The target was galectin-related protein, with this sequence: MAGSVADSDAVVKLDDGHLNNSLGSPVQADVYFPRLIVPFCGHIKGGMRPGKKVLVMGIVDLNPESFAISLTCGDSEDPPADVAIELKAVFTDRQLLRNSCISGERGEEQSAIPYFPFIPDQPFRVEILCEHPRFRVFVDGHQLFDFYHRIQTLSAIDTIKINGDLQITKLG

The starting binder was a nanobody, with this sequence: QLQLVESGGGLVQAGGSLRLSCTASGSVLSMGWFRQGPGKEREFVAYIWLKEGTIYYADSVKGRFTISRDNAKNTLYLQMNSLKSEDTAVYYCAAKGTDDSGELVWGKGTRVTVSS

This is the structural model for those sequences.
């Protein structure tokens, strides 16, 4: 078997809210931009903990159907990694859905928000702040909801996945 | 650089009406109204996507408050009818500008007091 490593499979680590390539060193500015390609999978160094904040900035596609930002316990496919929280923006219904998936079972979905904050073809800023009892989720600097922890071992929540109809402009 | 200036607050009797205005100094993608009552956290009131024209209202104000906009004046209005004492708050205009900051810009607020 050839020892080549596919760049699309590289795990990018989050270091105290900042993402770094798993190779560690900044090489060239051009190299950093291709590593923010959707679908994206990155590592959160040390996992989540109270006080830790994850930042996702991006631009919504021109004709979006949906996108999702998930925090998971690793990136295993078999068995599927537990999902601590999946934030799913659905543009047809203007819903921002949140749920978990633990041992292959989805939990109770939550959908209440005061308004849908994502605008096609426009930038956004999502922040997920981990507190002792819950995640607090901010869009454009305003908290839209919280989500009480369903996975209690917060340090196990060490992976961020981003999929769907967006372009990532900054992770931290 | 984007600045928001609210006006139109004041003292009004319960059951009365008041109209707030918010003028933006630059291009905006969305605008809305939030409020903060005494000892309370800031809460959502109304919001509009300017490109699509979609409007959202908090359940507590539906049927009583109406949001509207004058595009030529870059001004957002909040018509508040059938006011209740619970509507007493500082009302803040918020907007998302066209720059890359990704955060809402907030006005200084205008005070509304509803007396019995």
């Amino acid at each position: 078997m050839a020892g080549s490593v596919a760049d699309s499979d590289a795990v990018v680590k989050l270091d105290d809210g900042h993402l770094n390539n798993s190779l560690g060193s900044p090489v060239q500015a051009d190299v950093y931009f291709p590593r923010l390609i959707v679908p994206f999978c990155g590592h959160i160094k040390g996992g989540m903990r109270p006080g830790k904040k994850v930042l996702v900035m991006g631009i919504v596609d021109l004709n979006p159907e949906s996108f999702a930002i998930s925090l998971t316990c690793g990136d295993s496919e078999d068995p599927p990694a537990d999902v601590a929280i999946e934030l799913k923006a659905v543009f047809t219904d203007r819903q921002l859905l949140r749920n978990s998936c633990i041992s292959g079972e989805r939990g109770e979905e939550q959908s209440a928000i005061p308004y849908f904050p994502f605008i096609p073809d426009q930038p956004f800023r999502v922040e997920i702040l981990c507190e002792h009892p819950r995640f607090r989720v901010f869009v454009d600097g305003h908290q839209l909801f919280d989500f009480y922890h369903r996975i209690q071992t917060l340090s196990a929540i060490d992976t961020i996945k981003i999929n769907g109809d967006l372009q990532i402009t900054k992770l931290g | 650089q984007l600045q928001l200036v609210e006006s139109g607050g004041g003292l009004v009797q319960a059951g009365g009406s008041l109209r707030l205005s918010c003028t933006a100094s630059g291009s905006v993608l969305s605008m809305g109204w939030f409020r903060q009552g005494p000892g309370k956290e800031r809460e959502f009131v109304a919001y509009i996507w300017l490109k699509e024209g979609t409007i959202y209202y908090a359940d507590s104000v539906k049927g009583r408050f109406t949001i509207s906009r004058d595009n030529a004046k870059n001004t957002l209005y909040l018509q508040m009818n059938s006011l209740k004492s619970e509507d007493t708050a500082v009302y803040y205009c918020a907007a998302k500008g066209t720059d890359d900051s990704g955060e809402l810009v907030w006005g200084k607020g205008t005070r509304v007091t509803v007396s019995s």

The site centred on a largely hydrophobic target loop, Pro114 to Pro120, and the strand that follows it, Gln122 to Arg125, with the target's Arg94, Asp140 and His142 alongside. Numbering runs sequentially along each chain and follows no antibody scheme. All structures and binding outcomes here were computed, not measured. Each mutation was made on the working design, meaning the best one up to that point.

The first design carried Ser30Ala in the binder's CDR1, where the serine had no lasting contact with the target. Computed binding went up sharply. Ala30 only grazed target Ile119, while binder Trp49 gained a contact with target Arg94. A small nonpolar group probably suited the neighbourhood of Ile119 better than a hydroxyl, which is costly to bury without a partner. This became the working design.

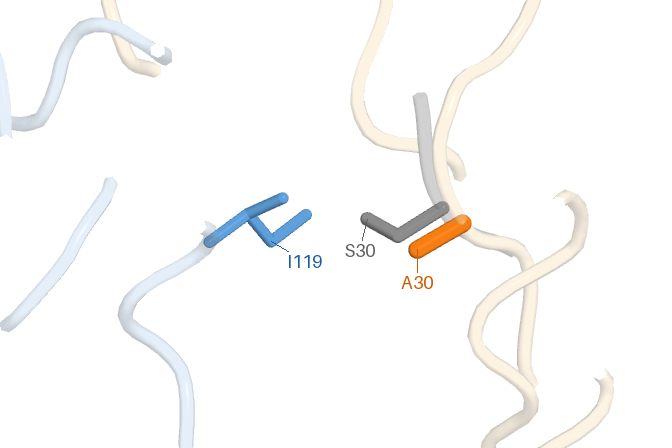
Ser30Ala beside target Ile119, with the old side chain in gray, the new one in orange and the target in blue. Each close-up shows one of several predicted models, with close polar atoms joined by dashes; the text goes by what most predictions agree on, which may be fewer bonds.

Asp99Asn removed the charge from a CDR3 residue that just brushed target Pro123. Predicted affinity was essentially unchanged, and Asp99 stayed. The asparagine made no persistent contact, so the position was probably too peripheral for its charge to matter.

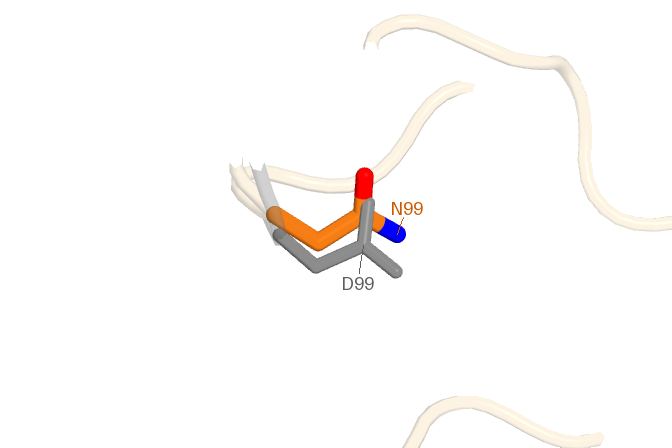
Asp99Asn, with no target residue near enough to be drawn.

Ala30Tyr put a large aromatic ring where the alanine lay lightly against target Ile119. The mutation was expected to reduce affinity severely and was dropped. The complex could not be modelled reliably, so any reason is an inference, but with alanine beating both serine and tyrosine, the space seemed to suit something both small and nonpolar.

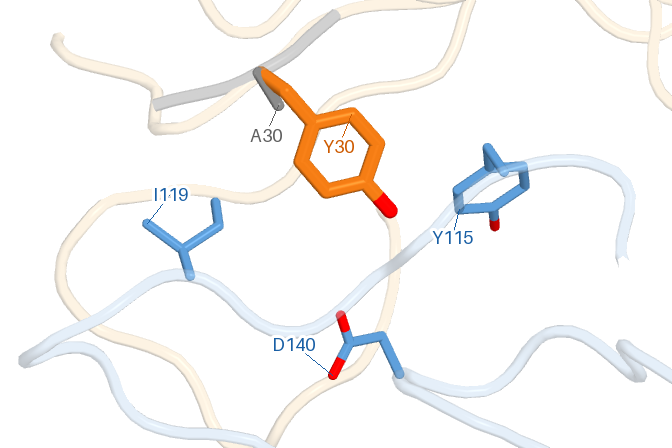
Ala30Tyr laid onto the working design's pose, with target Tyr115, Ile119 and Asp140.

Leu104Phe, near the end of CDR3, changed a residue whose backbone hydrogen-bonded to the backbone of target Asp140. Computed binding went down, and the leucine was kept. The hydrogen bond survived, and the ring even added contacts with target Tyr115 and His142, so the contacts alone did not explain the loss. Fitting the ring there may have carried some strain.

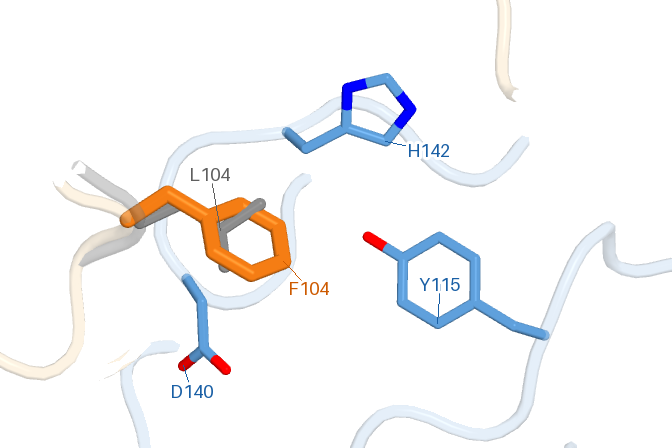
Leu104Phe with target Tyr115, Asp140 and His142.

Lys96Asn altered the start of CDR3. The lysine lay against target Ile119 and Asp140, formed a salt bridge with that aspartate and hydrogen-bonded to the backbone of target Pro123. Computed binding fell steeply, so Lys96 remained. No dependable pose emerged for the variant, but a short, neutral asparagine could presumably match neither the lysine's reach nor its charge.

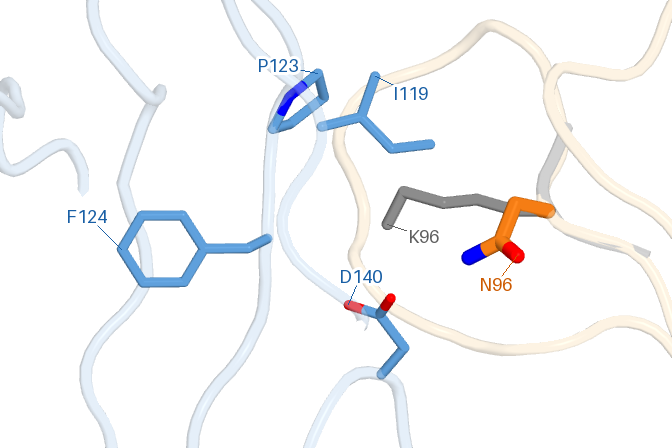
Lys96Asn laid onto the working design's pose, with target Ile119, Pro123, Phe124 and Asp140.

At the foot of CDR2, Tyr47Trp enlarged a ring that rested on target Tyr115. This was expected to leave affinity about where it was, and the tyrosine was retained. Trp47 still met Tyr115, but binder Phe34 lost its contact with that residue, and binder Trp49 traded target Arg94 and Phe118 for Pro117. The larger ring seemed to redistribute the packing without improving it.

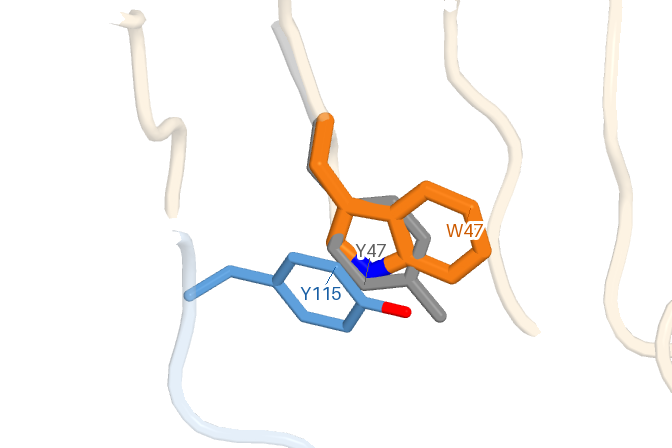
Tyr47Trp next to target Tyr115.

Leu104Trp placed the bulkiest side chain on the binder residue that paired, backbone to backbone, with target Asp140. Computed binding went down a long way, and the mutation was discarded. There was no trustworthy pose to inspect, although a greater loss with tryptophan than with phenylalanine was consistent with limited room.

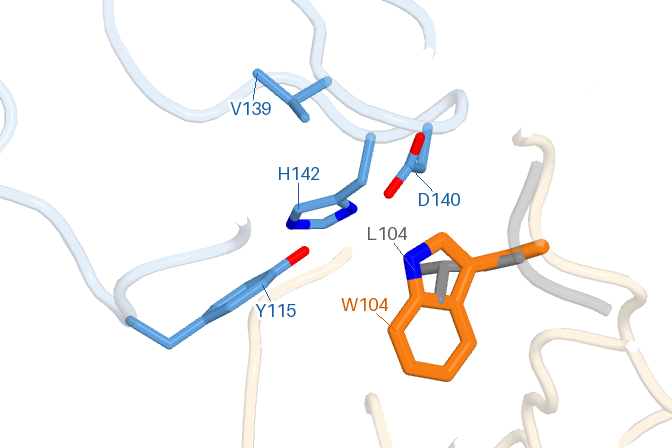
Leu104Trp with target Tyr115, Val139, Asp140 and His142.

In CDR2, Glu52Asp took one methylene out of a side chain that formed a salt bridge with target Arg94. The change was expected to enhance affinity, and it joined Ala30 in the working design. Asp52 kept the salt bridge, while binder Thr54 no longer packed against the arginine. The contacts offered no clear reason for the gain; perhaps the shorter acid gave up less freedom of movement in making the same ion pair.

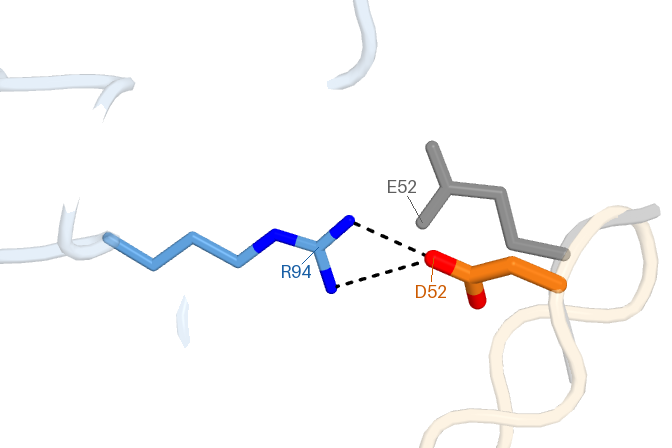
Glu52Asp beside target Arg94.

Gly102Leu added a side chain in CDR3, where the glycine skimmed target Pro123, Phe124, Arg125 and Asp140. Computed binding hardly moved, so the glycine stayed. The leucine settled against target Met57, Pro123 and Phe124. Elsewhere, binder Leu29 reached Pro123 and binder Lys51 hydrogen-bonded to the backbone of target Pro120, but binder Trp49, while gaining target Pro117, lost its packing with Arg94, Phe116 and Pro120. The gains and losses apparently cancelled.

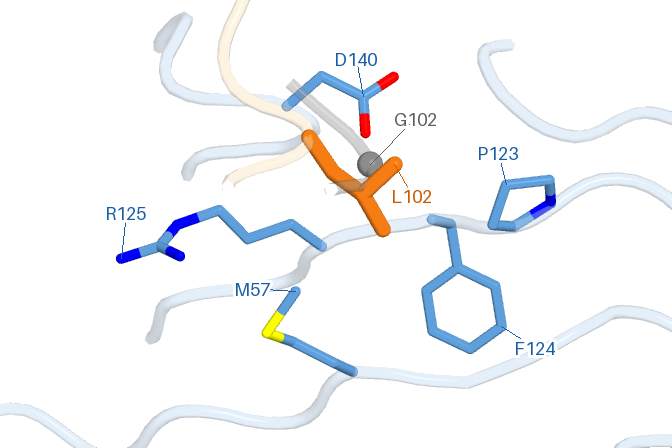
Gly102Leu with target Met57, Pro123, Phe124, Arg125 and Asp140.

Leu104Ile exchanged the binder's leucine, which lay against target Asp140 and shared a backbone hydrogen bond with it, for its isomer. This was expected to reduce affinity greatly, and it was not kept. Isoleucine made the same contacts, which left the drop unexplained. Branching next to the main chain may have strained the backbone pairing; together with the aromatic variants, the result suggested that shape mattered here as well as size.

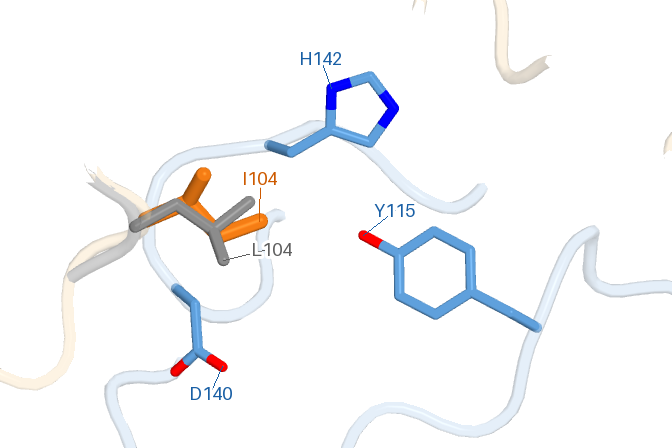
Leu104Ile with target Tyr115, Asp140 and His142.

Just past CDR2, Tyr56Glu replaced a ring that leaned on target Tyr115 with an acid. Computed binding dropped heavily, and Tyr56 was retained. Yet Glu56 still touched Tyr115, formed a salt bridge with target Arg94 and hydrogen-bonded to the backbone of target Phe116. Binder Trp49, meanwhile, lost its own hydrogen bond to that backbone and its packing against Phe116 and Phe118. The new polar contacts were probably poor compensation for removing one aromatic ring and unseating another.

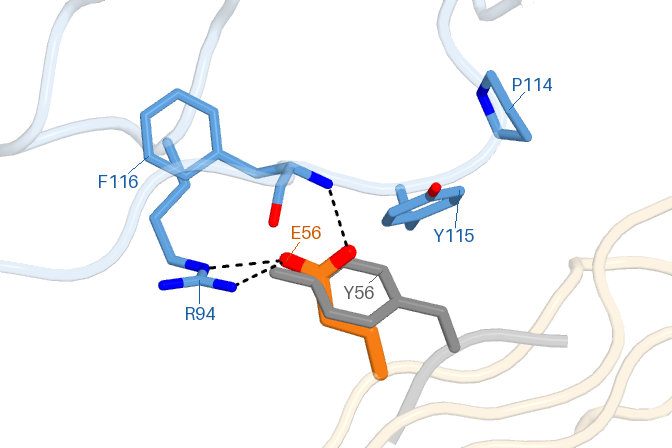
Tyr56Glu with target Arg94, Pro114, Tyr115 and Phe116.

Lys96Ile substituted a purely hydrophobic residue for the lysine that touched target Ile119, bonded to the Pro123 backbone and paired with Asp140. Predicted affinity was greatly reduced, and the working design stood. The variant could not be placed on the target with any certainty. Since polar and nonpolar replacements both fared badly, the likely requirement was a positive charge at the end of a long side chain.

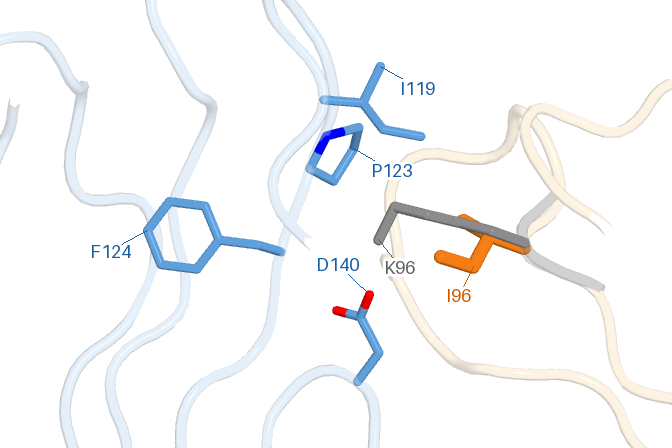
Lys96Ile laid onto the working design's pose, with target Ile119, Pro123, Phe124 and Asp140.

Glu103Asn changed a CDR3 residue that ran alongside target Arg125 and formed a salt bridge with it. Computed binding held roughly level, and Glu103 stayed. The asparagine left the arginine and rested against target Asp140 instead. Either that contact made up the difference or this salt bridge was worth little, as is common for ion pairs exposed to water.

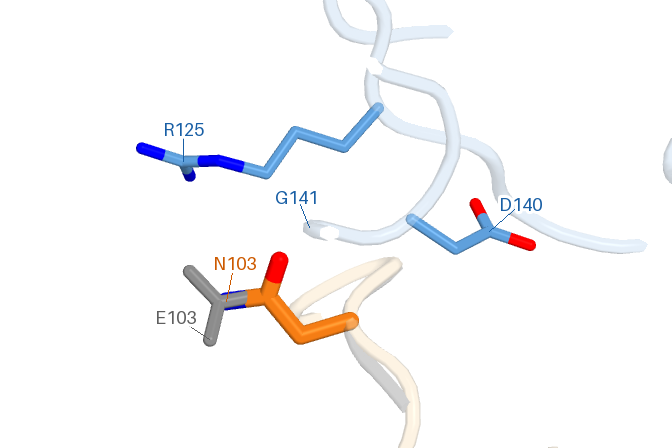
Glu103Asn with target Arg125, Asp140 and Gly141.

Asp52Tyr put a neutral ring in place of the CDR2 acid paired with target Arg94. A large fall in computed binding followed, so the aspartate was kept. Tyr52 lay against target Pro120, and the salt bridge was gone. Binder Tyr56 gained a contact with target Phe116, but binder Lys96 and Glu103 lost their packing against target Ile119 and Arg125, respectively. The missing charge was the likeliest cause, though these more distant shifts may have contributed.

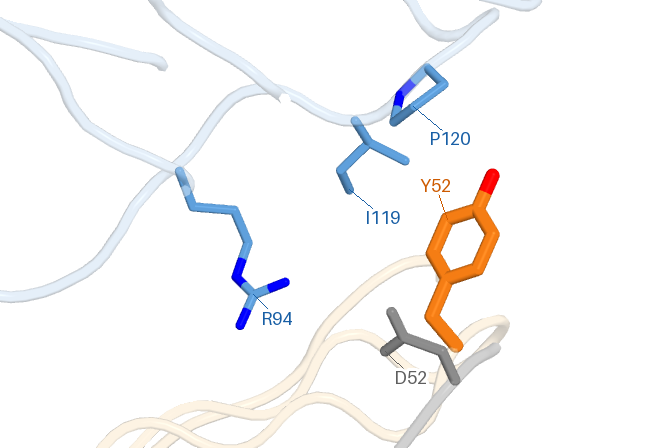
Asp52Tyr with target Arg94, Ile119 and Pro120.

Asp100Leu replaced a CDR3 acid that made only glancing contact with target Met57 and Pro123. Computed binding went up, and the mutation entered the working design. Leu100 sat against Pro123, and the backbone of neighbouring binder Ser101 gained a hydrogen bond to target Arg125. A hydrocarbon side chain probably suited this nonpolar patch better than a carboxylate, and it may have helped the loop settle.

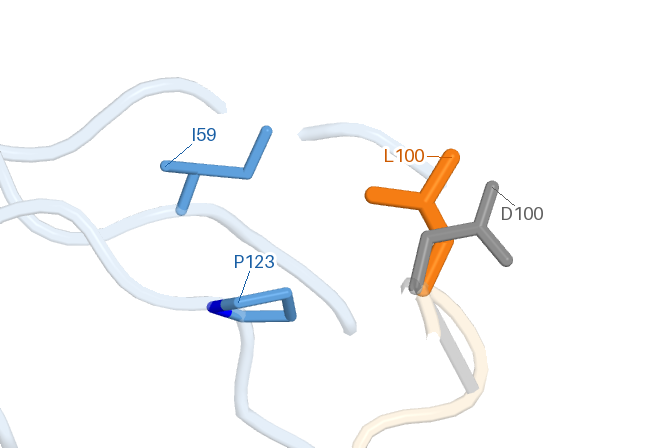
Asp100Leu with target Ile59 and Pro123.

The best design overall combined Ser30Ala, Glu52Asp and Asp100Leu. Its computed binding was far above that of the starting nanobody, and its interface was predicted with confidence. Its sequence was: QLQLVESGGGLVQAGGSLRLSCTASGSVLAMGWFRQGPGKEREFVAYIWLKDGTIYYADSVKGRFTISRDNAKNTLYLQMNSLKSEDTAVYYCAAKGTDLSGELVWGKGTRVTVSS

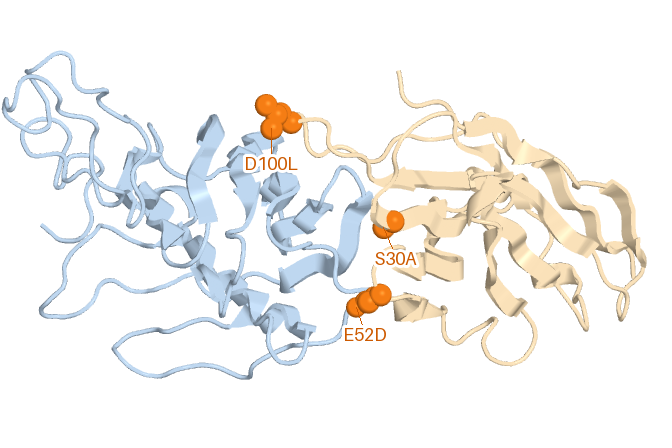
The whole final complex, with the target in pale blue, the binder in pale orange and the side chains from Ser30Ala, Glu52Asp and Asp100Leu as orange spheres.

Taken together, the predictions favored a binder that covered the target's hydrophobic loop with aromatic rings and met the charges beside it. Binder Phe34, Phe44, Tyr47 and Tyr56 gathered around target Tyr115, and binder Trp49 lay along the stretch from Phe116 to Pro120, though of these only positions 47 and 56 were varied. The preferred binder had lysine at 96 for target Asp140 and the Pro123 backbone, and an acid at 52, aspartate over glutamate, for target Arg94. It also had a small nonpolar residue at 30, a hydrophobic one at 100 against Pro123, and leucine at 104, where the backbone paired with Asp140.

Binder positions 47, 99, 102 and 103 each tolerated the substitution tried, without benefit. The predictions disfavored bulk at 30, aromatic or beta-branched residues at 104, neutral replacements at 52 or 96, and an acid at 56. Added contacts were no guarantee of better computed binding, particularly when they came at the expense of Trp49's packing against the target loop.